# Designing a nanobody against a PqqD family protein

The target is a PqqD family protein from Bacillota.

Target sequence: MKVKKDFVARKVGDSDIVVATGKAVKHFNGYITLNETGRFLWDLLGRDVAETELVDKMLEEYDVERETAERDVKNFLNVLAENGILEK

Starting nanobody, numbered sequentially along the chain: EVQLQESGGGLVQAGGSLRLSCAASGSTSFINIMGWYRQAPGKQREVVAVISIGGSTKYVDSVKGRFTISRDNAKNTVYLQMNSLKPEDTAVYYCNVEQTAGLTIHEWGKGTLVTVSS

Co-folded model of the target and the binder:
Amino acid sequence: MKVKKDFVARKVGDSDIVVATGKAVKHFNGYITLNETGRFLWDLLGRDVAETELVDKMLEEYDVERETAERDVKNFLNVLAENGILEK
Amino acid sequence: EVQLQESGGGLVQAGGSLRLSCAASGSTSFINIMGWYRQAPGKQREVVAVISIGGSTKYVDSVKGRFTISRDNAKNTVYLQMNSLKPEDTAVYYCNVEQTAGLTIHEWGKGTLVTVSS
């Protein structure tokens, strides 16, 4: 799975913001803010990656328990998928 | 994507009341903040009131004591009771949701017009 090319991350001040472009503008009236871990996952989703690889990368980068990383990655992906941001 | 359907706007005399509703449907997972923004002609969009999933509220000072925000979490619906309306409350009122799960997705509805005549 990966993020659609129609969603572009940019830095605005101290914040990482994702905006819809192209055809996605018709279906998405809003914007996305990413915290540090959210930007980390977003960047990994720039290419096709498995959910398990995202979890493994989280465990390598952060001091978190596996169960917490699995839940957070699953919730992150679910919200993206429900809002039409992922290619699966 | 989340679908936001506002209702309850209209024309009302100063001192009157309106109740706005907004139902969220479609992709409604992790909606932790719901709220209302407004935009008067020639002005920037401003927050009016927000309510968390736990029921904590915040209001802009100009509406405190007159407006009450509430939500029904089972229906994913937010309400704005607007009492003692003034001409300066005239604006398009936009429903807002924030979905948070490691990121925050900010979304607005199409808006409902409120006109308060003197």

All structures and binding changes here are computational predictions, not observations.

## CDR1 and target Glu82

The first candidate changes binder Ser27, which rests against target Glu82, to Tyr. Predicted binding is higher, so this becomes the incumbent, the best design so far. The tyrosine only grazes Glu82, but binder Val2 now packs on that glutamate and binder Thr28 hydrogen-bonds to it, while binder Glu1 loses its contacts. The gain probably comes from this rearrangement more than from the ring.

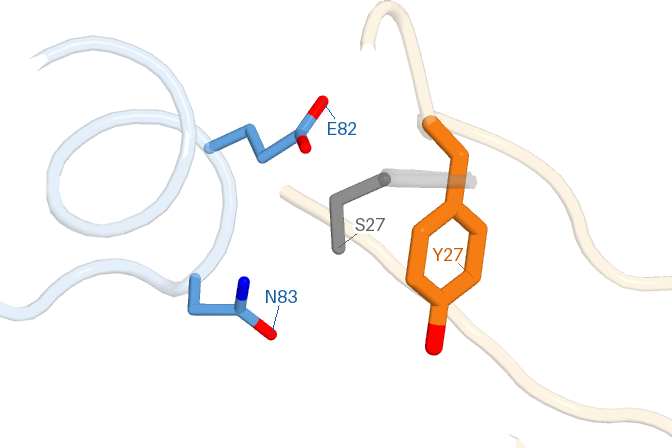
Ser27 to Tyr near target Glu82 and Asn83, with the old side chain gray, the new one orange and target residues blue. Throughout, dashed lines are the polar contacts of just the one model drawn; some don't hold up in repeat predictions, and the text doesn't count them.

## CDR3 and the target's strand

Binder Glu107, which packs on target Phe28, changes to Ser. On this prediction, binding would be weaker, and the incumbent stays. Serine merely brushes target Asn29, and the new Val2 and Thr28 contacts disappear. It may be too short to replace the packing on Phe28.

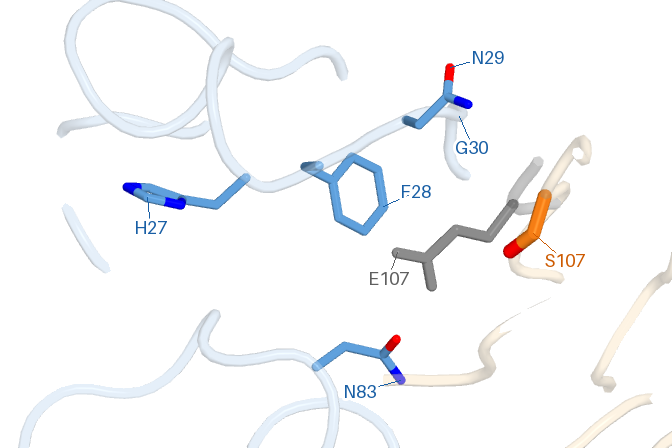
Glu107 to Ser near target Phe28, Asn29 and Gly30.

Next come binder Ala101 to Val, Leu103 to Phe and Thr104 to Pro. Ala101 touches target Asn75, Leu103 sits among target Ile32, Leu34, Phe76 and Leu80, and Thr104 pairs its backbone with target Thr33. The computed verdict is strongly unfavorable, with no reliable pose. Proline cannot donate a backbone hydrogen bond, and the larger side chains may crowd the site, but their effects cannot be separated.

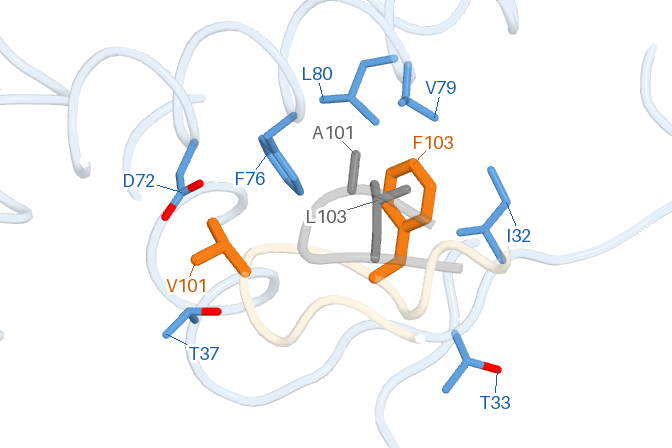
Leu103 to Phe and Ala101 to Val near target Ile32, Phe76, Val79 and Leu80.

Another candidate combines binder Gly102 to Leu, Thr104 to Tyr and Ile105 to Leu. Gly102 and Thr104 make backbone hydrogen bonds with target Gly38 and Thr33 respectively, and Ile105 packs on target Phe28, Ile32, Val79 and Asn83. It is predicted to associate far less readily than the incumbent, and its placement is uncertain. One possibility is that the loop needs glycine's small size and flexibility.

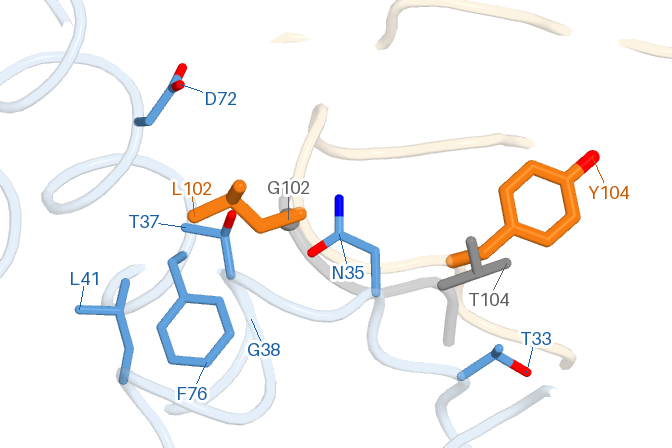
Gly102 to Leu and Thr104 to Tyr near target Thr33, Asn35 and Gly38.

## Both loops, from target Glu82 to Tyr31

Binder Gly26 to Asn and Tyr27 to Leu alter residues that graze target Glu82, while His106 to Leu alters one that packs on target Tyr31 and pairs with its backbone. Modelled engagement wanes sharply. No trustworthy pose emerges, so contacts cannot tell us which substitution matters.

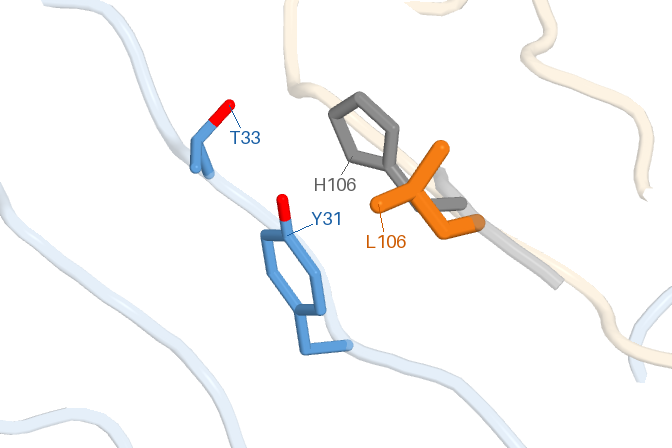
His106 to Leu, laid onto the earlier design's pose, beside target Tyr31 and Thr33.

The same lightly touching binder residues change again, Gly26 to Ile and Tyr27 to Asn, together with Thr104 to Ile at the backbone pairing with target Thr33. Against the incumbent, predicted binding is far inferior, again without a dependable pose. This candidate and the previous one both replace Gly26, which might help shape CDR1, though neither isolates it.

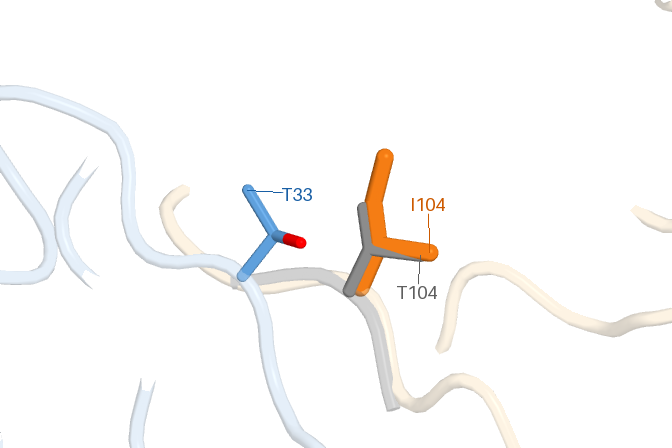
Thr104 to Ile beside target Thr33.

Now binder Tyr27 returns to Ser, alongside Leu103 to Ile and Glu107 to Ser. The outgoing residues respectively graze target Glu82, occupy the hydrophobic patch around target Phe76, and pack on target Phe28. Predicted binding is higher, and all three substitutions enter the incumbent. Ser27 rests on Glu82 again, Ser107 makes only glancing contact, and Ile103 keeps leucine's partners while adding target Val79. Since Ser27 is a reversion and Ser107 alone was unfavorable, a better fit from isoleucine's branching is a plausible but unproven explanation.

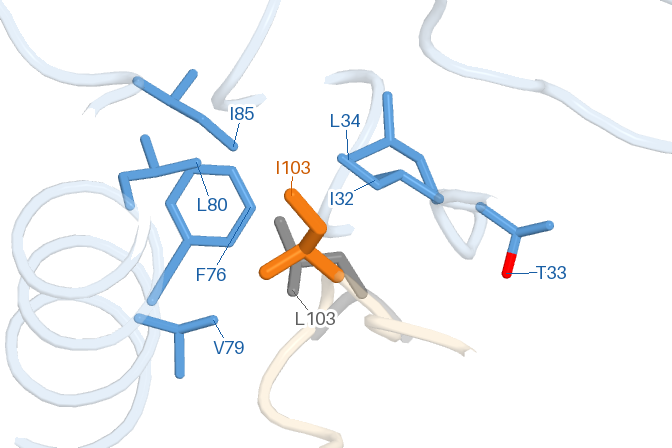
Leu103 to Ile among target Ile32, Leu34, Phe76, Val79 and Leu80.

## Polar contacts at target Glu82 and Thr33

Binder Ser29, which hydrogen-bonds to target Glu82, changes to Gly. On this prediction, binding would be much weaker, and no convincing pose remains. Because the substitution stands alone, it points directly to Ser29. Glycine removes the hydroxyl that suits a carboxylate partner and may also loosen the loop.

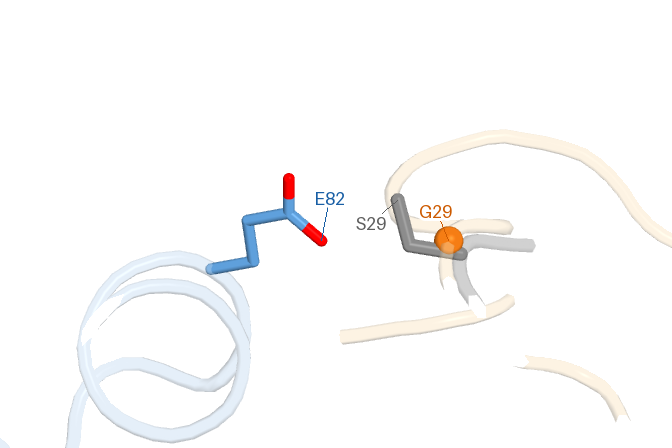
Ser29 to Gly beside target Glu82.

Binder Thr104, backbone-paired with target Thr33, changes to Phe. The computed verdict is strongly unfavorable. The pairing survives and the ring packs on target Thr33, Leu34 and Asn35, but binder His106 loses its hydrogen bond to Thr33. Extra contact need not help: bulk here may disturb the neighboring polar interaction.

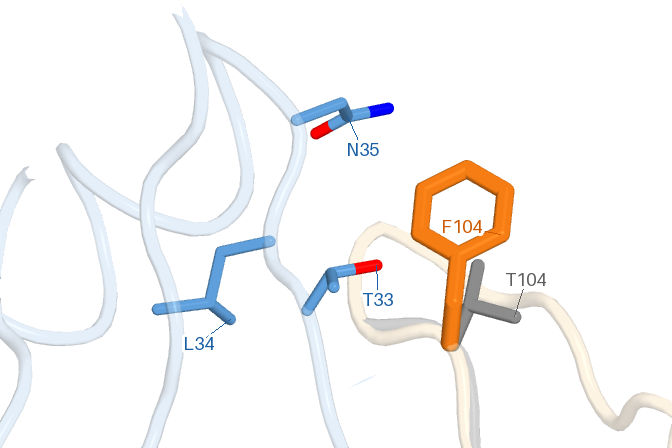
Thr104 to Phe near target Thr33, Leu34 and Asn35.

The next candidate pairs binder Ser29 to Asn with His106 to Val. Ser29 hydrogen-bonds to target Glu82, while His106 pairs with target Tyr31, packs on Tyr31 and Ile32, and hydrogen-bonds to Thr33. The variant is expected to associate far less readily. Asn29 preserves the Glu82 bond, whereas Val106 keeps only the Tyr31 contacts. That makes losing histidine the likelier cause, although asparagine could contribute.

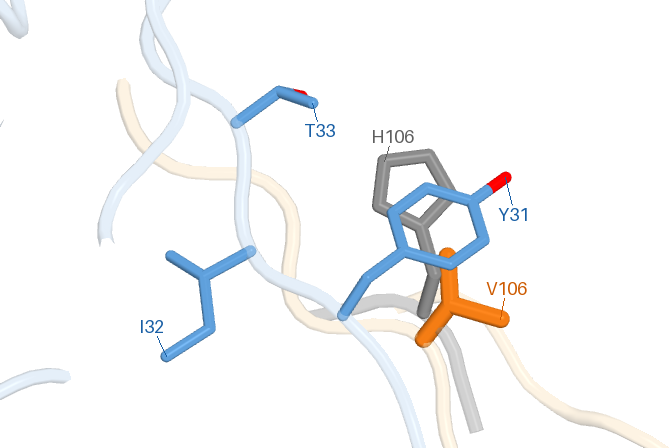
His106 to Val near target Tyr31, Ile32 and Thr33.

## The target's helical face and adjoining strand

Binder Phe30, which packs on target Asn75 and Val79, changes to Tyr, and binder Asn32, which has no steady target contact, changes to Glu. Modelled engagement intensifies, and both substitutions join the incumbent. Tyr30 retains the packing, extends it to target Asn78, and hydrogen-bonds to Asn75 and Asn78. A hydroxyl-bearing ring suits this partly polar surface and probably explains the gain. Glu32 makes no steady contact, though an indirect effect remains possible.

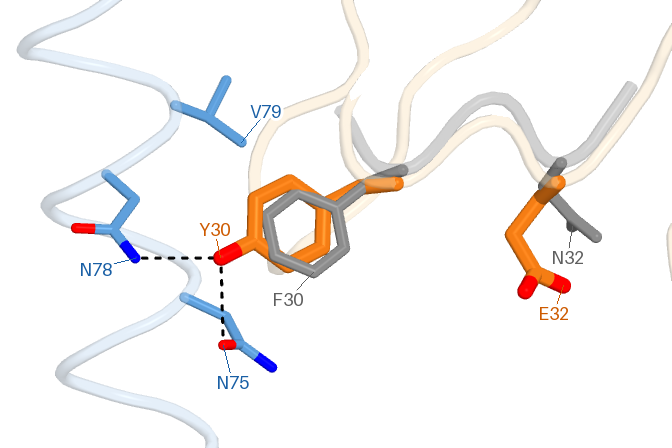
Phe30 to Tyr and Asn32 to Glu, with target Asn75, Asn78 and Val79.

Binder Gly102 to Leu comes with two reversions, Ile103 to Leu and Ser107 to Glu. Gly102 now makes a backbone hydrogen bond with target Asn35, Ile103 fills the hydrophobic patch, and Ser107 skims target Phe28 to Gly30. Predicted binding is far inferior to the incumbent's, with no settled pose. Leu103 and Glu107 allowed a pose in earlier designs, so suspicion falls on replacing the glycine.

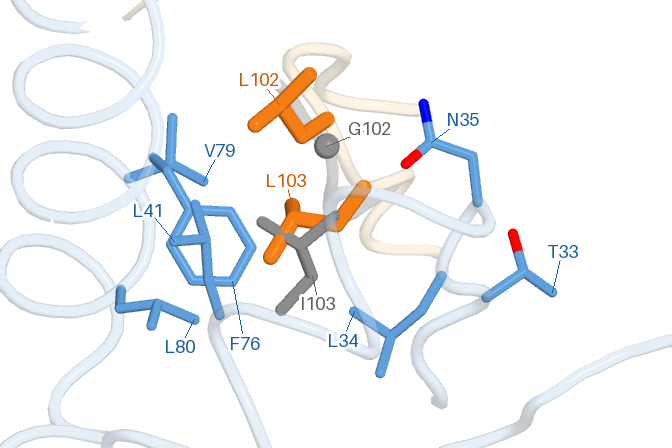
Ile103 to Leu and Gly102 to Leu near target Leu34, Asn35 and Phe76.

The same two reversions, at the patch and beside target Phe28, now accompany binder Tyr30 to Phe, which alters the partner of target Asn75, Asn78 and Val79. Predicted binding is much lower. Phe30 lacks the hydrogen bonds, Leu103 loses target Val79, and binder Gly102 loses its bond to target Asn35. Glu107 regains Phe28 and new hydrogen bonds form elsewhere, apparently without compensating. This variant is simply the starting design plus Glu32, suggesting that Glu32 alone cannot account for the progress.

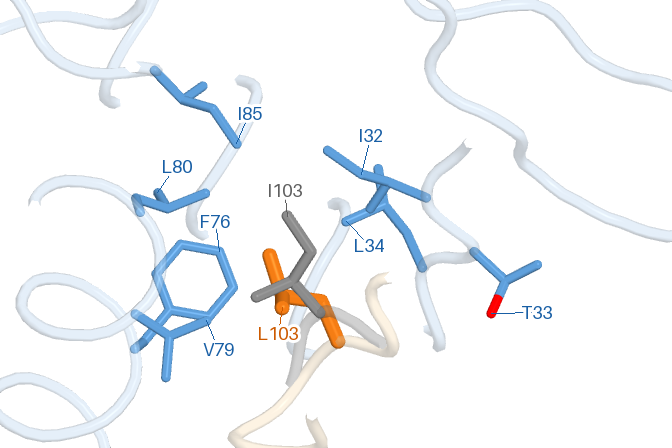
Ile103 to Leu among target Ile32, Leu34, Phe76 and Val79.

Binder Ser29 and Tyr30, hydrogen-bonded to target Glu82 and to target Asn75 and Asn78 respectively, both change to Lys. On this prediction, binding would be much weaker, and the pose is unresolved. Lysine might seem a natural partner for glutamate, but long, flexible chains probably reproduce neither serine's short reach nor tyrosine's flat packing.

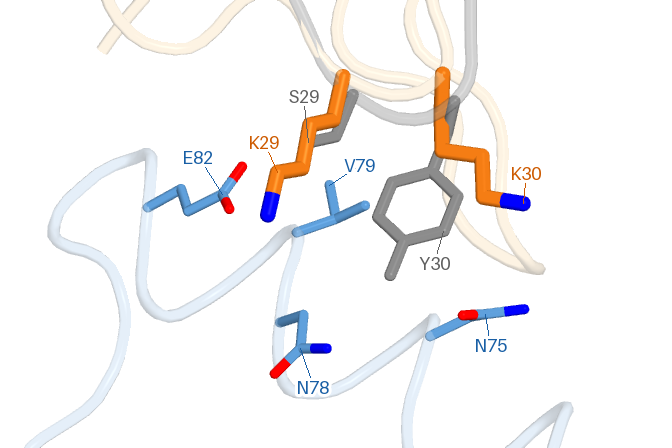
Tyr30 to Lys and Ser29 to Lys near target Asn75, Asn78, Val79 and Glu82.

Next are binder His106 to Leu and Ser107 to Thr. His106 contacts target Tyr31 and Thr33, while Ser107 skims the loop around target Asn29. The computed verdict is strongly unfavorable. Leu106 keeps only its backbone bond to Tyr31, Thr107 hardly touches Asn29, and binder Trp108 loses its backbone pairing with Asn29. As with valine, an aliphatic side chain at 106 cannot hydrogen-bond to Thr33, which may explain part of the loss.

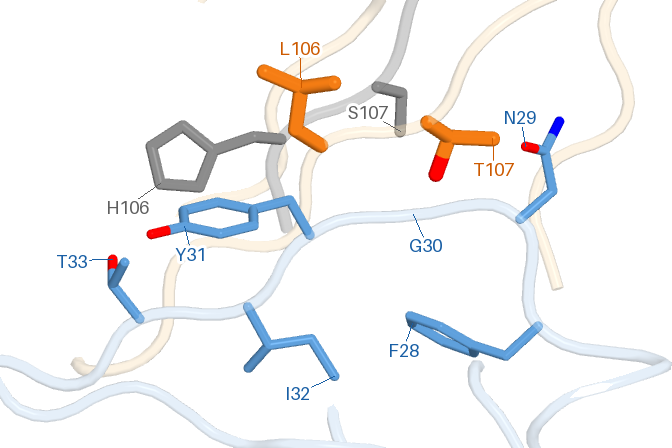
His106 to Leu and Ser107 to Thr along target Phe28 to Thr33.

Binder Ser29 to Leu, Gly102 to Pro and Ile105 to Phe alter the hydrogen bonds to target Glu82 and Asn35 and the packing on target Ile32, Val79 and Asn83. The variant is predicted to associate far less readily and cannot be placed reliably. A missing hydroxyl, a constrained backbone or an oversized ring could each be responsible.

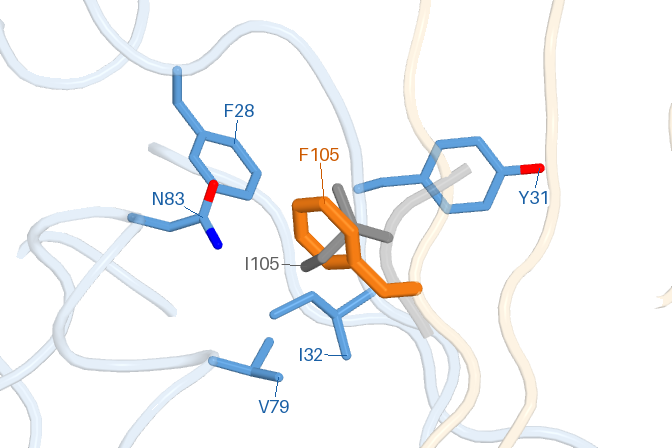
Ile105 to Phe near target Phe28, Ile32, Val79 and Asn83.

Binder Tyr30 to Glu, Gly102 to Arg and Ile103 to Thr change the residues facing target Asn75 and Asn78, target Asn35, and the hydrophobic patch. Modelled engagement wanes steeply, with no credible pose. Polar threonine seems poorly matched to the patch, but losing the ring or the glycine could matter as much.

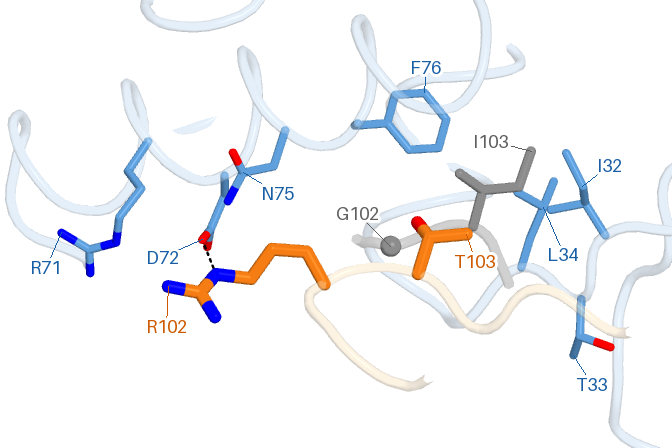
Ile103 to Thr and Gly102 to Arg near target Leu34, Asp72, Asn75 and Phe76.

## What this target wants

The best design carries Phe30 to Tyr, Asn32 to Glu, Leu103 to Ile and Glu107 to Ser. It is predicted to bind far better than the start, with moderate confidence in the interface.

Final sequence: EVQLQESGGGLVQAGGSLRLSCAASGSTSYIEIMGWYRQAPGKQREVVAVISIGGSTKYVDSVKGRFTISRDNAKNTVYLQMNSLKPEDTAVYYCNVEQTAGITIHSWGKGTLVTVSS

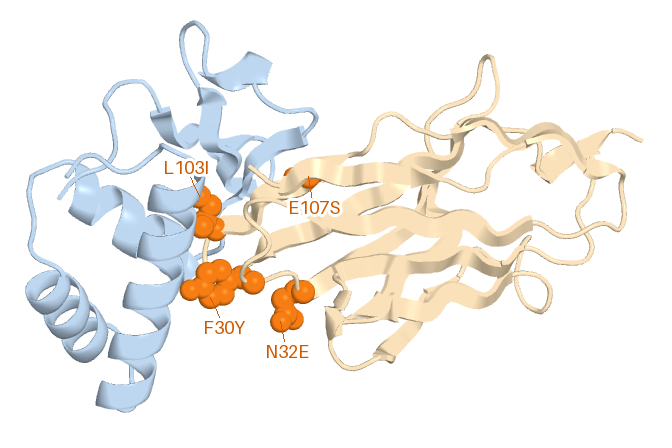
The final complex, with the target pale blue, the binder pale orange and side chains that differ from the start as orange spheres.

The predictions favor a CDR3 whose backbone pairs with the target's, through binder Gly102, Thr104 and His106 and on into framework Trp108. Binder Ile103 and Ile105 supply branched hydrophobic side chains against target Ile32 and Val79, with Ile103 also reaching Leu34 and Phe76. Binder position 106 appears to need a side chain that can hydrogen-bond to target Thr33. In CDR1, the predictions favor a small hydroxyl at 29 for target Glu82 and tyrosine at 30 for target Asn75, Asn78 and Val79. The case for binder Glu32 and Ser107 is less clear.

The clearest things to avoid are glycine at binder position 29 and a bulky ring at 104, each tested alone. Combined substitutions also argue, less directly, against replacing Gly26 or Gly102, making 106 aliphatic, or putting a charge at 30.